Editing a minibinder against a SnoaL-like protein from Myroides

The target, a SnoaL-like domain-containing protein from Myroides: MSNLELGKQQVIDFHINIQTWFNGTASNKEVLYKAIVNTFDPSFKMTNGDGNSVSYDAFTQWLPTVYGKFPTRQVEVKELKGYATFSHIIVEYIEIQQTEGIRTERESSAVFTLKDQQAIWYNLIERWV

The starting binder, 89 residues long: MEKFEFELAGNKITIELREGSIDVSVKPSDKKQKVEVIDAIKKNENGKELVDVIIQVKDKKGIAVAVRDFILIDGKFKLIGSIDSRRKR

This is the structural model for those sequences.
């Protein structure tokens, strides 16, 4: 699998996992938690749509507070475009969340590093659409 | 010292590399853009010095991100990886 394909697949897999997390439908909550957080670099930082910075620690501490809180939420991604070097991957995409008729869209640009044939989340920048 | 220049979403970016320091400067083109140096880090891999610089620009039209990867060979930094990603609407 090319580095580009690794990055795109990681975007897809994360959004499947985070939907399951929001819905509270994991077959094993602790296994899913580790599957999510172990794909992030401890130096990960995100700039959300409001311009606020979210660190790895903030993200991993936030996850337990939202498990199962949105049982009907749907999360999907579209319009994935990837770029890769030997050491980095950028994936641009649109993230869509829909909860009980309320829909949000965010343009996203993610940077991944490579570790053991895995794309590891390093940075995420979001913009409200 | 080596100097590398490029444009990202109209902003002139200058990366100055010296042994022991990484200096990134930005000449902005539009006050409504947010320009951020996400990363300017040095790594040592297999006895070789690598430098990664990641820069973003965010405005009402979209997001642009640049990656520049360098290696120190024989006392000189050389560019070995480059991404210019730009999402337009």
């Amino acid at each position: 699998m090319s580095n580009l394909e690794l990055g795109k697949q990681q975007v897809i897999d994360f959004h499947i996992n985070i939907q399951t997390w929001f819905n509270g439908t994991a077959s094993n909550k602790e296994v899913l938690y580790k599957a999510i957080v172990n794909t992030f670099d401890p130096s990960f930082k995100m700039t959300n749509g409001d311009g606020n910075s979210v660190s790895y620690d903030a993200f991993t501490q936030w996850l337990p507070t939202v498990y199962g809180k949105f049982p009907t939420r749907q999360v999907e991604v579209k319009e994935l475009k990837g770029y890769a070097t030997f050491s980095h991957i950028i994936v641009e995409y649109i993230e869509i969340q829909q909860t009980e008729g309320i829909r949000t869209e965010r343009e996203s640009s993610a940077v991944f590093t490579l570790k053991d044939q895995q794309a590891i989340w390093y940075n995420l920048i979001e913009r409200w659409v | 010292m080596e100097k590398f220049e490029f444009e990202l979403a109209g902003n002139k970016i200058t990366i100055e590399l010296r042994e022991g320091s990484i200096d990134v400067s930005v000449k902005p083109s539009d006050k409504k853009q947010k320009v951020e140096v996400i990363d300017a880090i040095k790594k040592n891999e297999n006895g070789k010095e690598l430098v990664d610089v990641i820069i973003q620009v965010k405005d009402k039209k979209g997001i642009a991100v640049a990656v520049r990867d360098f290696i120190l060979i024989d006392g000189k930094f050389k560019l070995i990886g480059s991404i210019d990603s730009r999402r337009k609407r």

The site is mostly a surface of target strands, bearing hydrophobic I90, V111 and I125, aromatic Y83 and Y122, and charged E92, E107 and R127. A target loop, T85 to H88, lies alongside. The binder meets this surface with strands 4 to 7 and nearby loops. All structures and binding effects described here are computed, not measured. Each design is made from the best so far, the incumbent, and compared with it. Edits are always in the binder, and target residues are marked as such.

The first design makes G81->R in strand 7, and predicted affinity rises sharply. The glycine only grazes target T85, while arginine lightly touches target A84, T85 and F86. Elsewhere, binder K34 gains a hydrogen bond to target T47, though binder I54 loses some packing. Such light contact hardly explains the gain; replacing a flexible glycine may also steady the strand. This design becomes the incumbent.

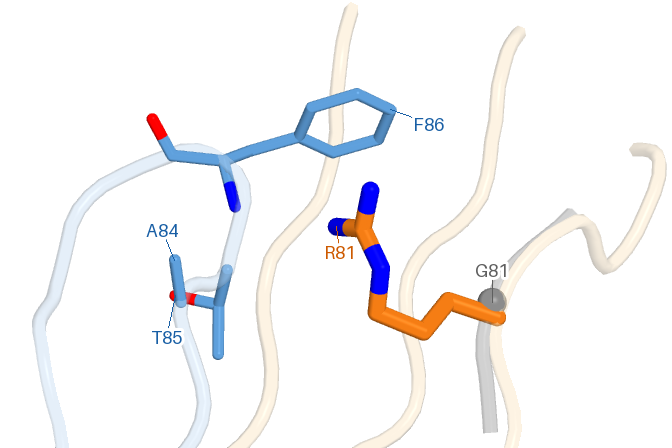
G81->R beside target A84, T85 and F86, with the old binder overlaid on the new pose (old side chain gray, new orange, target blue). Here and below, any dashes link polar atoms that lie close in one sampled model; some don't hold up in repeat predictions, and the text doesn't count them.

With V51->L, K58->L and R87->H together, predicted affinity is far lower, and no reliable pose emerges. In the incumbent, K58 hydrogen-bonds to the backbone of target N48 and E126, and R87 forms a salt bridge with target E79. Leucine cannot make those bonds, and histidine is shorter and mostly uncharged, but the edits' effects cannot be separated.

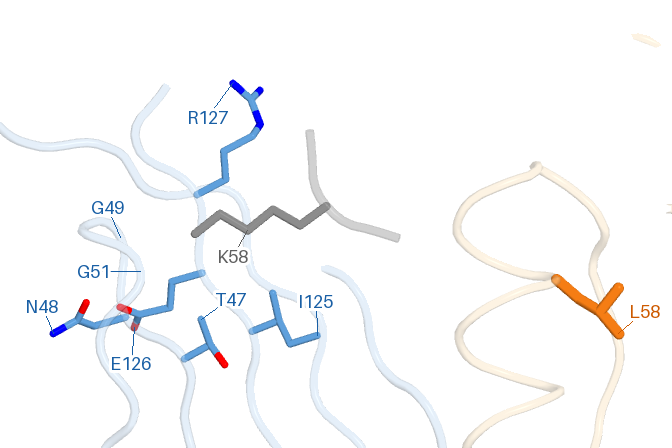
K58->L on the incumbent's pose, near target N48, E126 and R127.

V51->A, in strand 5, is predicted to be deleterious. Both side chains merely brush target F86, yet the pose shifts and binder K34 and I38 lose contacts with target T47 and V111. Valine favors strands more than alanine does, so its role may be structural.

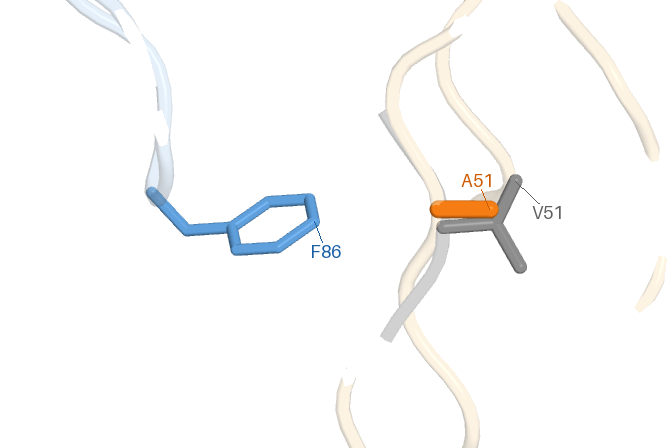
V51->A next to target F86.

Combining K34->F, D52->I and K61->N is predicted to diminish binding greatly, leaving no dependable model of the complex. K34 had hydrogen-bonded to target T47, and D52 to target T85, S87 and H88, whereas K61 scarcely reached the target. Losing two polar anchors to hydrophobic side chains is a plausible cause.

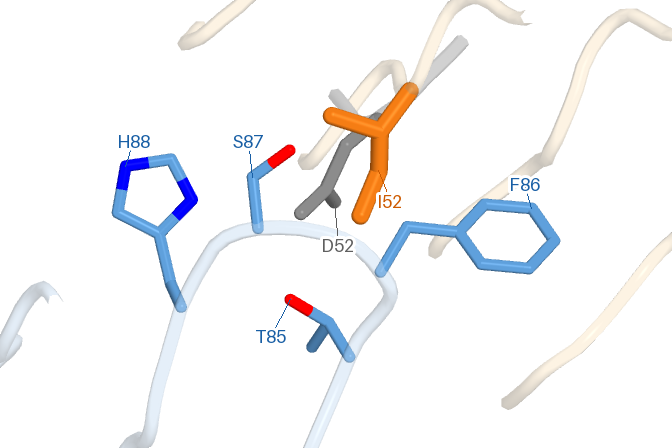
D52->I on the incumbent's pose, beside target T85 through H88.

Q56->R, in strand 5, is predicted to be neutral. Glutamine hydrogen-bonds to target S109 and rests on target I125. Arginine keeps that packing and bonds to the backbone of target S109 and to target N123. One long polar side chain seems to serve as well as the other, and the incumbent stays.

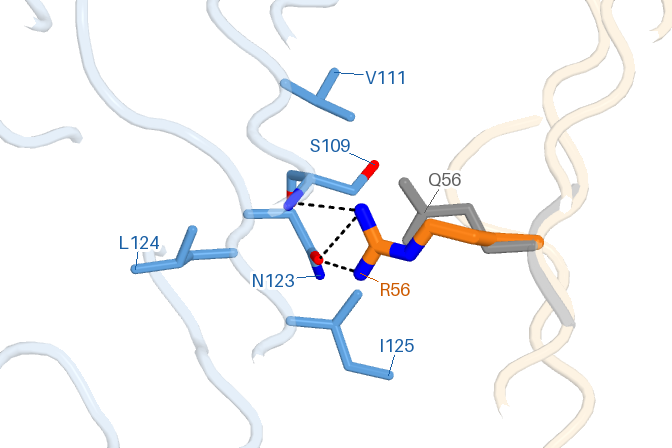
Q56->R among target S109, N123 and I125.

Predicted affinity falls with V51->L, D52->E and S85->K. Leucine still only skims target F86, and glutamate retains hydrogen bonds to the target loop. Lysine lies against target Y83 but loses the serine's hydrogen bonds to target Y83 and E92. That is the clearest local loss, although binder V65, D69 and I80 also give up contacts.

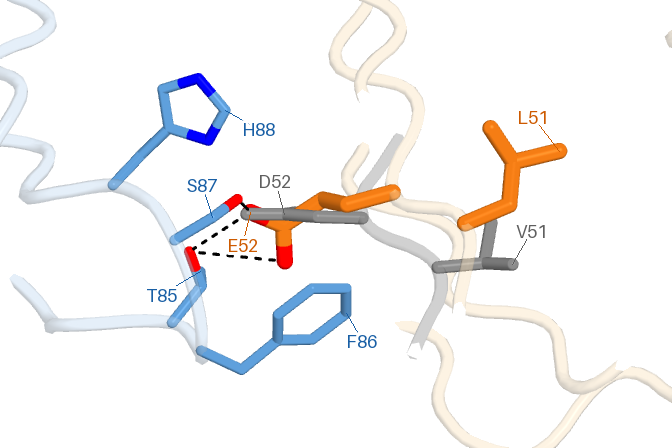
D52->E and V51->L beside target T85 through H88.

The edits I38->A, D52->Y and I71->L give a much lower predicted affinity and no trustworthy pose. Alanine is too short to cover target V111, Y122 and N123 as I38 does, and tyrosine puts a bulky ring where aspartate bonds to the target loop. Either could be responsible; I71 had no stable contact to lose.

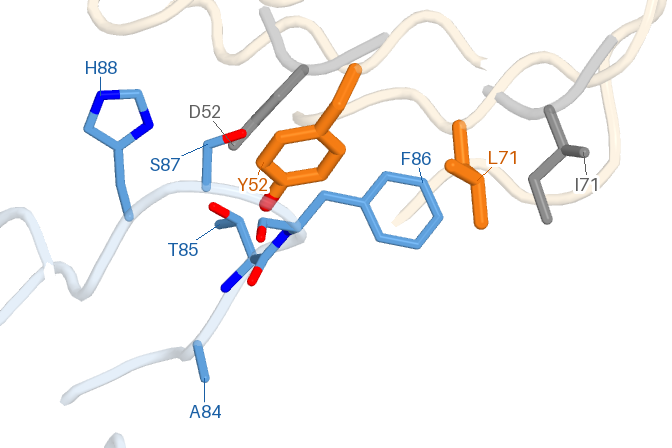
D52->Y and I71->L on the incumbent's pose, near target A84 through H88.

On its own, S85->H in strand 7 is predicted to be strongly deleterious. Histidine keeps a hydrogen bond to target E92 but neither bonds to nor packs against target Y83, and binder D39 loses its bond to target Y122. As lysine also failed to keep both of the serine's bonds, a small hydroxyl appears to fit best here.

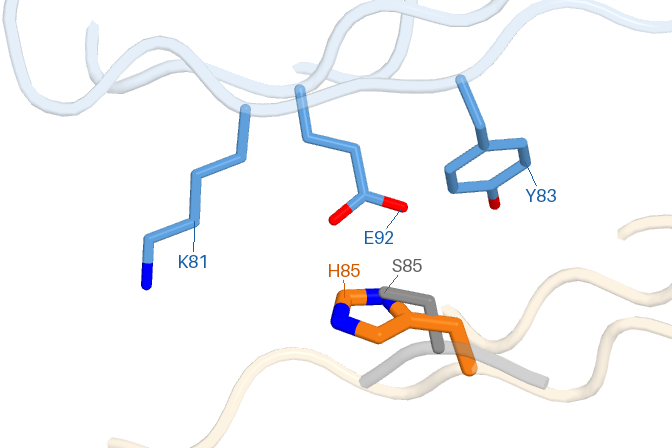
S85->H near target K81, Y83 and E92.

Predicted affinity drops steeply with E36->D, I38->L and L50->A, and the binder adopts a different pose. Position 36 loses its faint contacts, leucine 38 only grazes target Y122 and N123, and alanine 50 gives up the packing on target F86. Two hydrophobic contacts weaken at once, which may be why the binder moves.

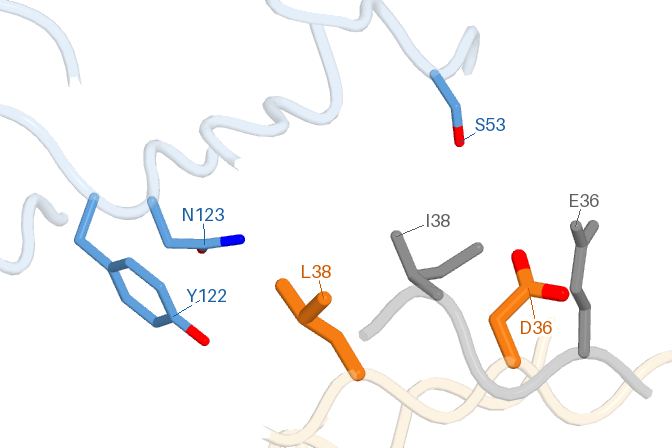
I38->L and E36->D near target S53, Y122 and N123, with the old binder overlaid on the new pose.

S25->T leaves predicted affinity essentially unchanged. Neither residue makes lasting contact with the target from strand 3, so this conservative edit has little to act on. It is not kept.

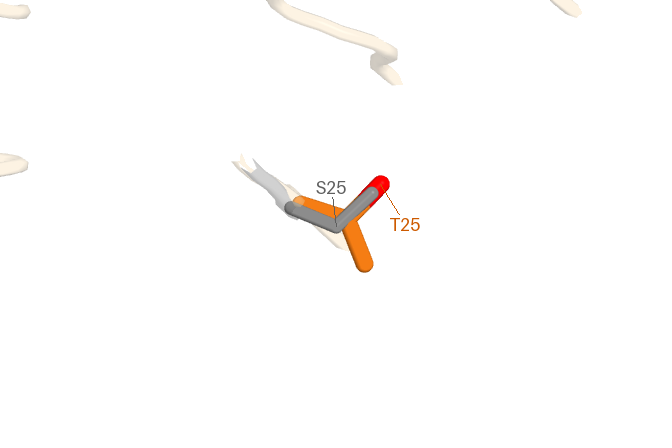
S25->T, with no target residue close enough to draw.

For K58->I, the predicted effect is neutral. Lysine's hydrogen bonds to the backbone of target N48 and E126 disappear, but isoleucine packs against target T47 and I125, and the backbone of binder D59 gains a bond to target R127. The new contacts may offset the old, suggesting that a positive charge is not essential here. The incumbent keeps its lysine.

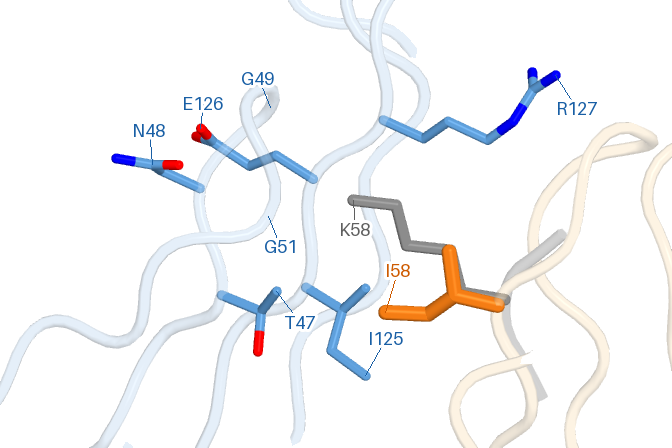
K58->I amid target T47, N48, I125 and R127.

I13->V, V67->I and D69->E together are predicted to boost binding greatly. In strand 6, position 67 trades contact with target T85 for packing on target Y83 and I90, a hydrophobic pair suited to the larger isoleucine. Glutamate 69 keeps the bond to the backbone of target F86 and now rests on target T85. Position 13 stays out of contact. Binder E36, I38 and A40 gain packing on target I125, H88 and F86, respectively, while binder K34 and D39 lose hydrogen bonds. No edit can be credited alone, and all three pass into the new incumbent.

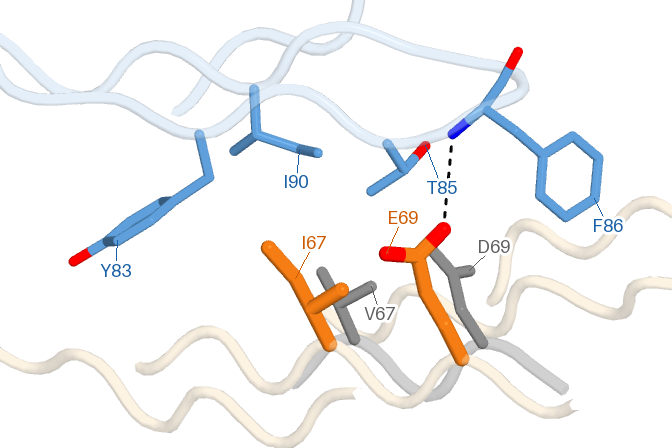
V67->I and D69->E with target Y83, T85, F86 and I90.

With E36->I, K61->D and I67->K, predicted affinity is far lower, and the binder cannot be placed with confidence. Isoleucine cannot form E36's salt bridge with target K45, and lysine brings a charge to the spot that faced target Y83 and I90. Both are likelier causes than the edit at K61, which only brushed target R127.

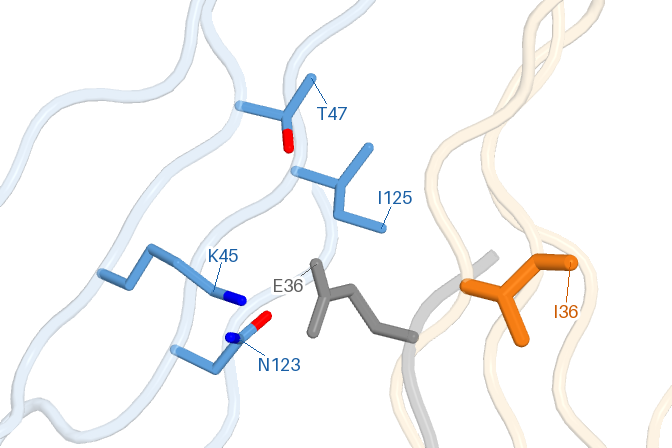
E36->I on the incumbent's pose, near target K45, T47 and I125.

G62->R, I63->Q and R87->K are predicted to be highly deleterious, and the pose shifts. I63 had spanned target E107 to S109 and I125 to R127; glutamine retains only target I125. Lysine 87 keeps the positive charge but no stable contact, losing the salt bridge to target E79. Position 62 stays marginal. The losses suggest that shape matters at 63, and more than charge at 87.

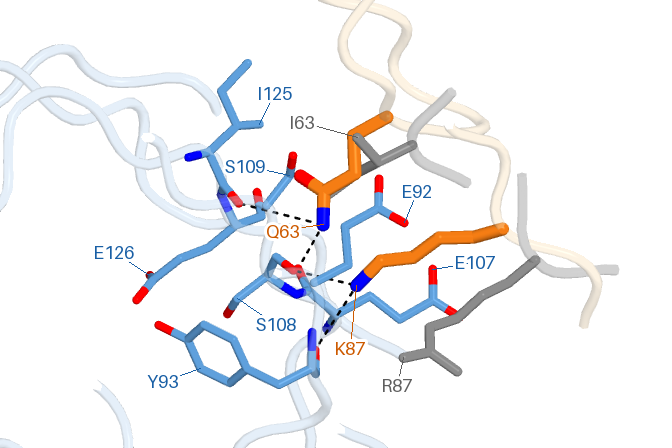
I63->Q and R87->K near target E92, E107, S109 and I125.

Predicted affinity is lower after L8->V, G10->K and R81->G. Positions 8 and 10 lie away from the target. Restoring glycine 81 removes a hydrogen bond that arginine now makes to the backbone of target A84, and the pose shifts. This agrees with the first design, though the distant edits could contribute.

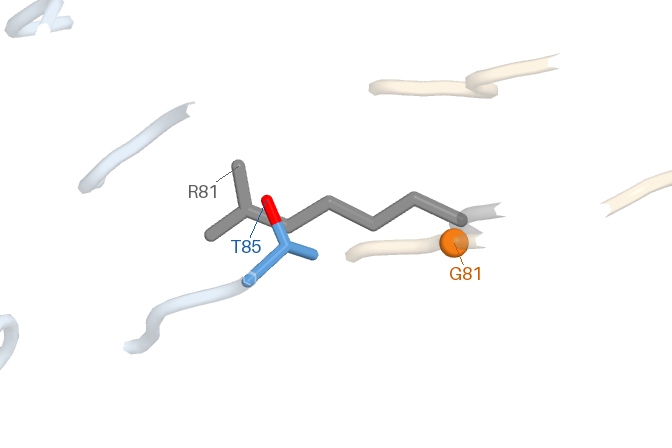
R81->G beside target T85, with the old binder overlaid on the new pose.

The single edit K34->L, in strand 4, makes predicted affinity fall sharply. Lysine only skims target T47 and G51 in this incumbent, and leucine makes no lasting contact. Along the strand, binder E36 and I38 lose packing while binder D39 gains contacts. The direct contacts do not explain so large an effect; the lysine may help position the strand.

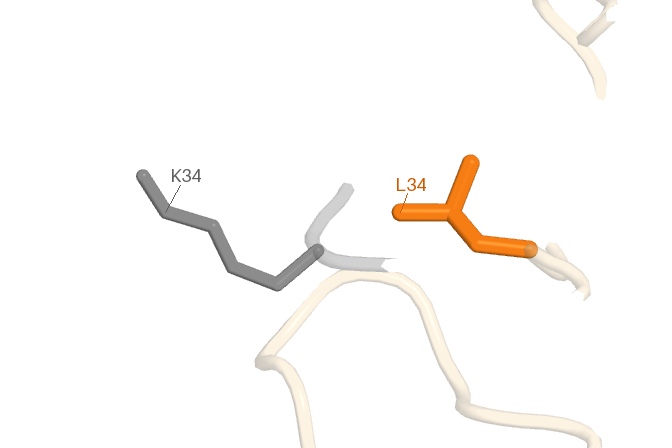
K34->L, with the old binder overlaid on the new pose and no target residue close enough to draw.

I41->L, also in strand 4, is predicted to be neutral. Both isomers just brush target F86, so their different branching probably matters little. Binder R87 adds a bond to the backbone of target E92, but the incumbent stands.

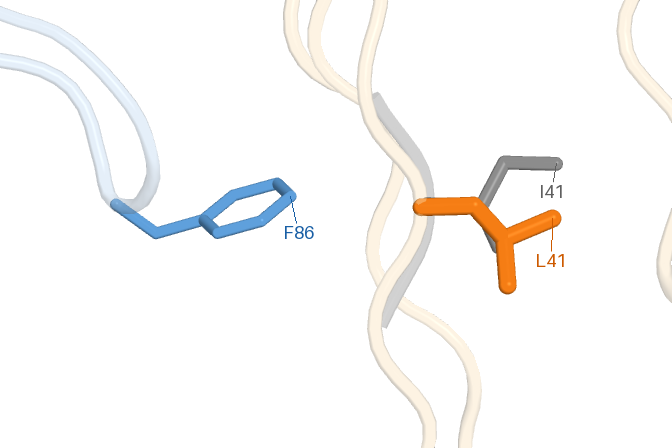
I41->L next to target F86.

K58->R, I63->V and R87->N are predicted to diminish binding. Arginine 58 keeps two of three backbone partners but brings its charge close to that of target R127. Valine 63 preserves most of isoleucine's contacts, missing only target R127, while asparagine 87 loses target E79, I94 and E107. The loss at 87 is the most extensive, though any of the three may count.

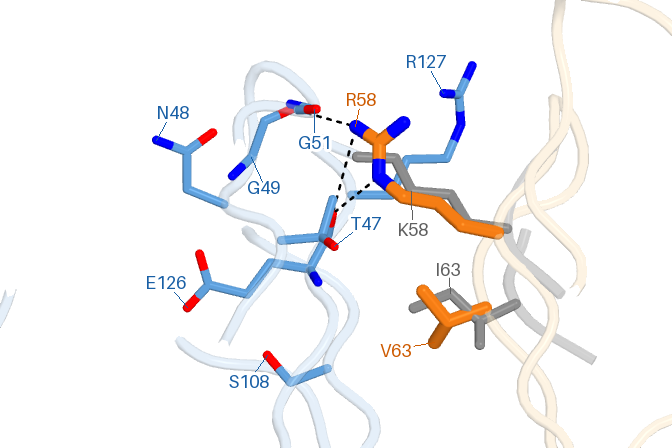
I63->V and K58->R near target G49, S108, E126 and R127.

For K34->Y, D52->N and I63->M, predicted affinity is much lower. Tyrosine gains a hydrogen bond to target T47 and packing on target I125. Asparagine still bonds to the target loop's side chains but not its backbone, and methionine loses the main-chain bond to target E107. Binder E36, I38 and A40 also shed packing, so the tyrosine's added contacts apparently cannot make up for the rest.

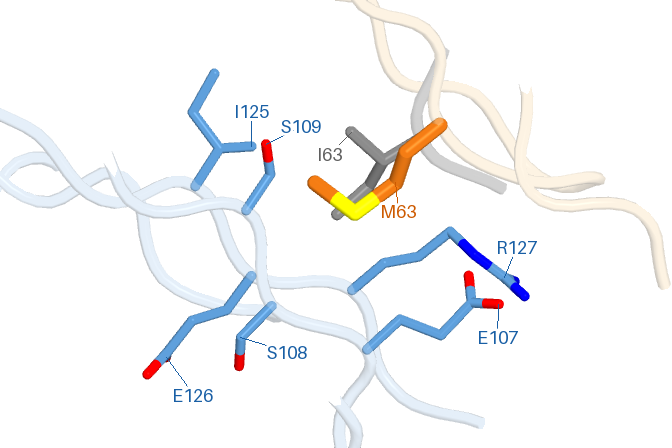
I63->M between target E107 to S109 and I125 to R127.

The best design overall carries G81->R, I13->V, V67->I and D69->E. Its predicted affinity is far higher than the starting binder's, and its interface is modelled with confidence.

Its sequence: MEKFEFELAGNKVTIELREGSIDVSVKPSDKKQKVEVIDAIKKNENGKELVDVIIQVKDKKGIAVAIREFILIDGKFKLIRSIDSRRKR

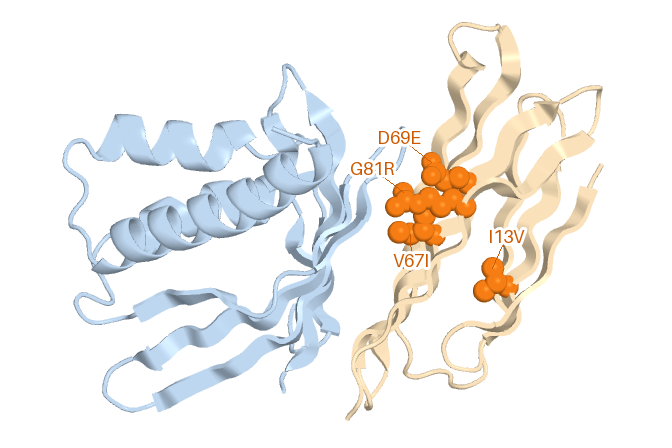
The final complex, target pale blue and binder pale orange, with side chains that differ from the start as orange spheres.

The predictions favor branched hydrophobic side chains on the target's strands: binder I38 on target V111 and Y122, I63 across target S109 and I125, and I67 on target Y83 and I90. At the target's T85 to H88 loop, they favor acidic hydrogen-bond acceptors at binder 52 and 69, L50 against target F86, and arginine over glycine at 81. Binder 85 is best left a small hydroxyl bridging target Y83 and E92, while binder E36 and R87 supply opposite charges to target K45 and E79.

Binder 56 tolerates arginine and 58 isoleucine, with no predicted gain. The clearest things to avoid, each tested alone, are histidine at 85, leucine at 34 and alanine at 51, the last two despite little direct contact. Replacing I38, D52, I63 or R87 also goes with lower predicted affinity every time, but always alongside other edits, so their individual importance is less certain.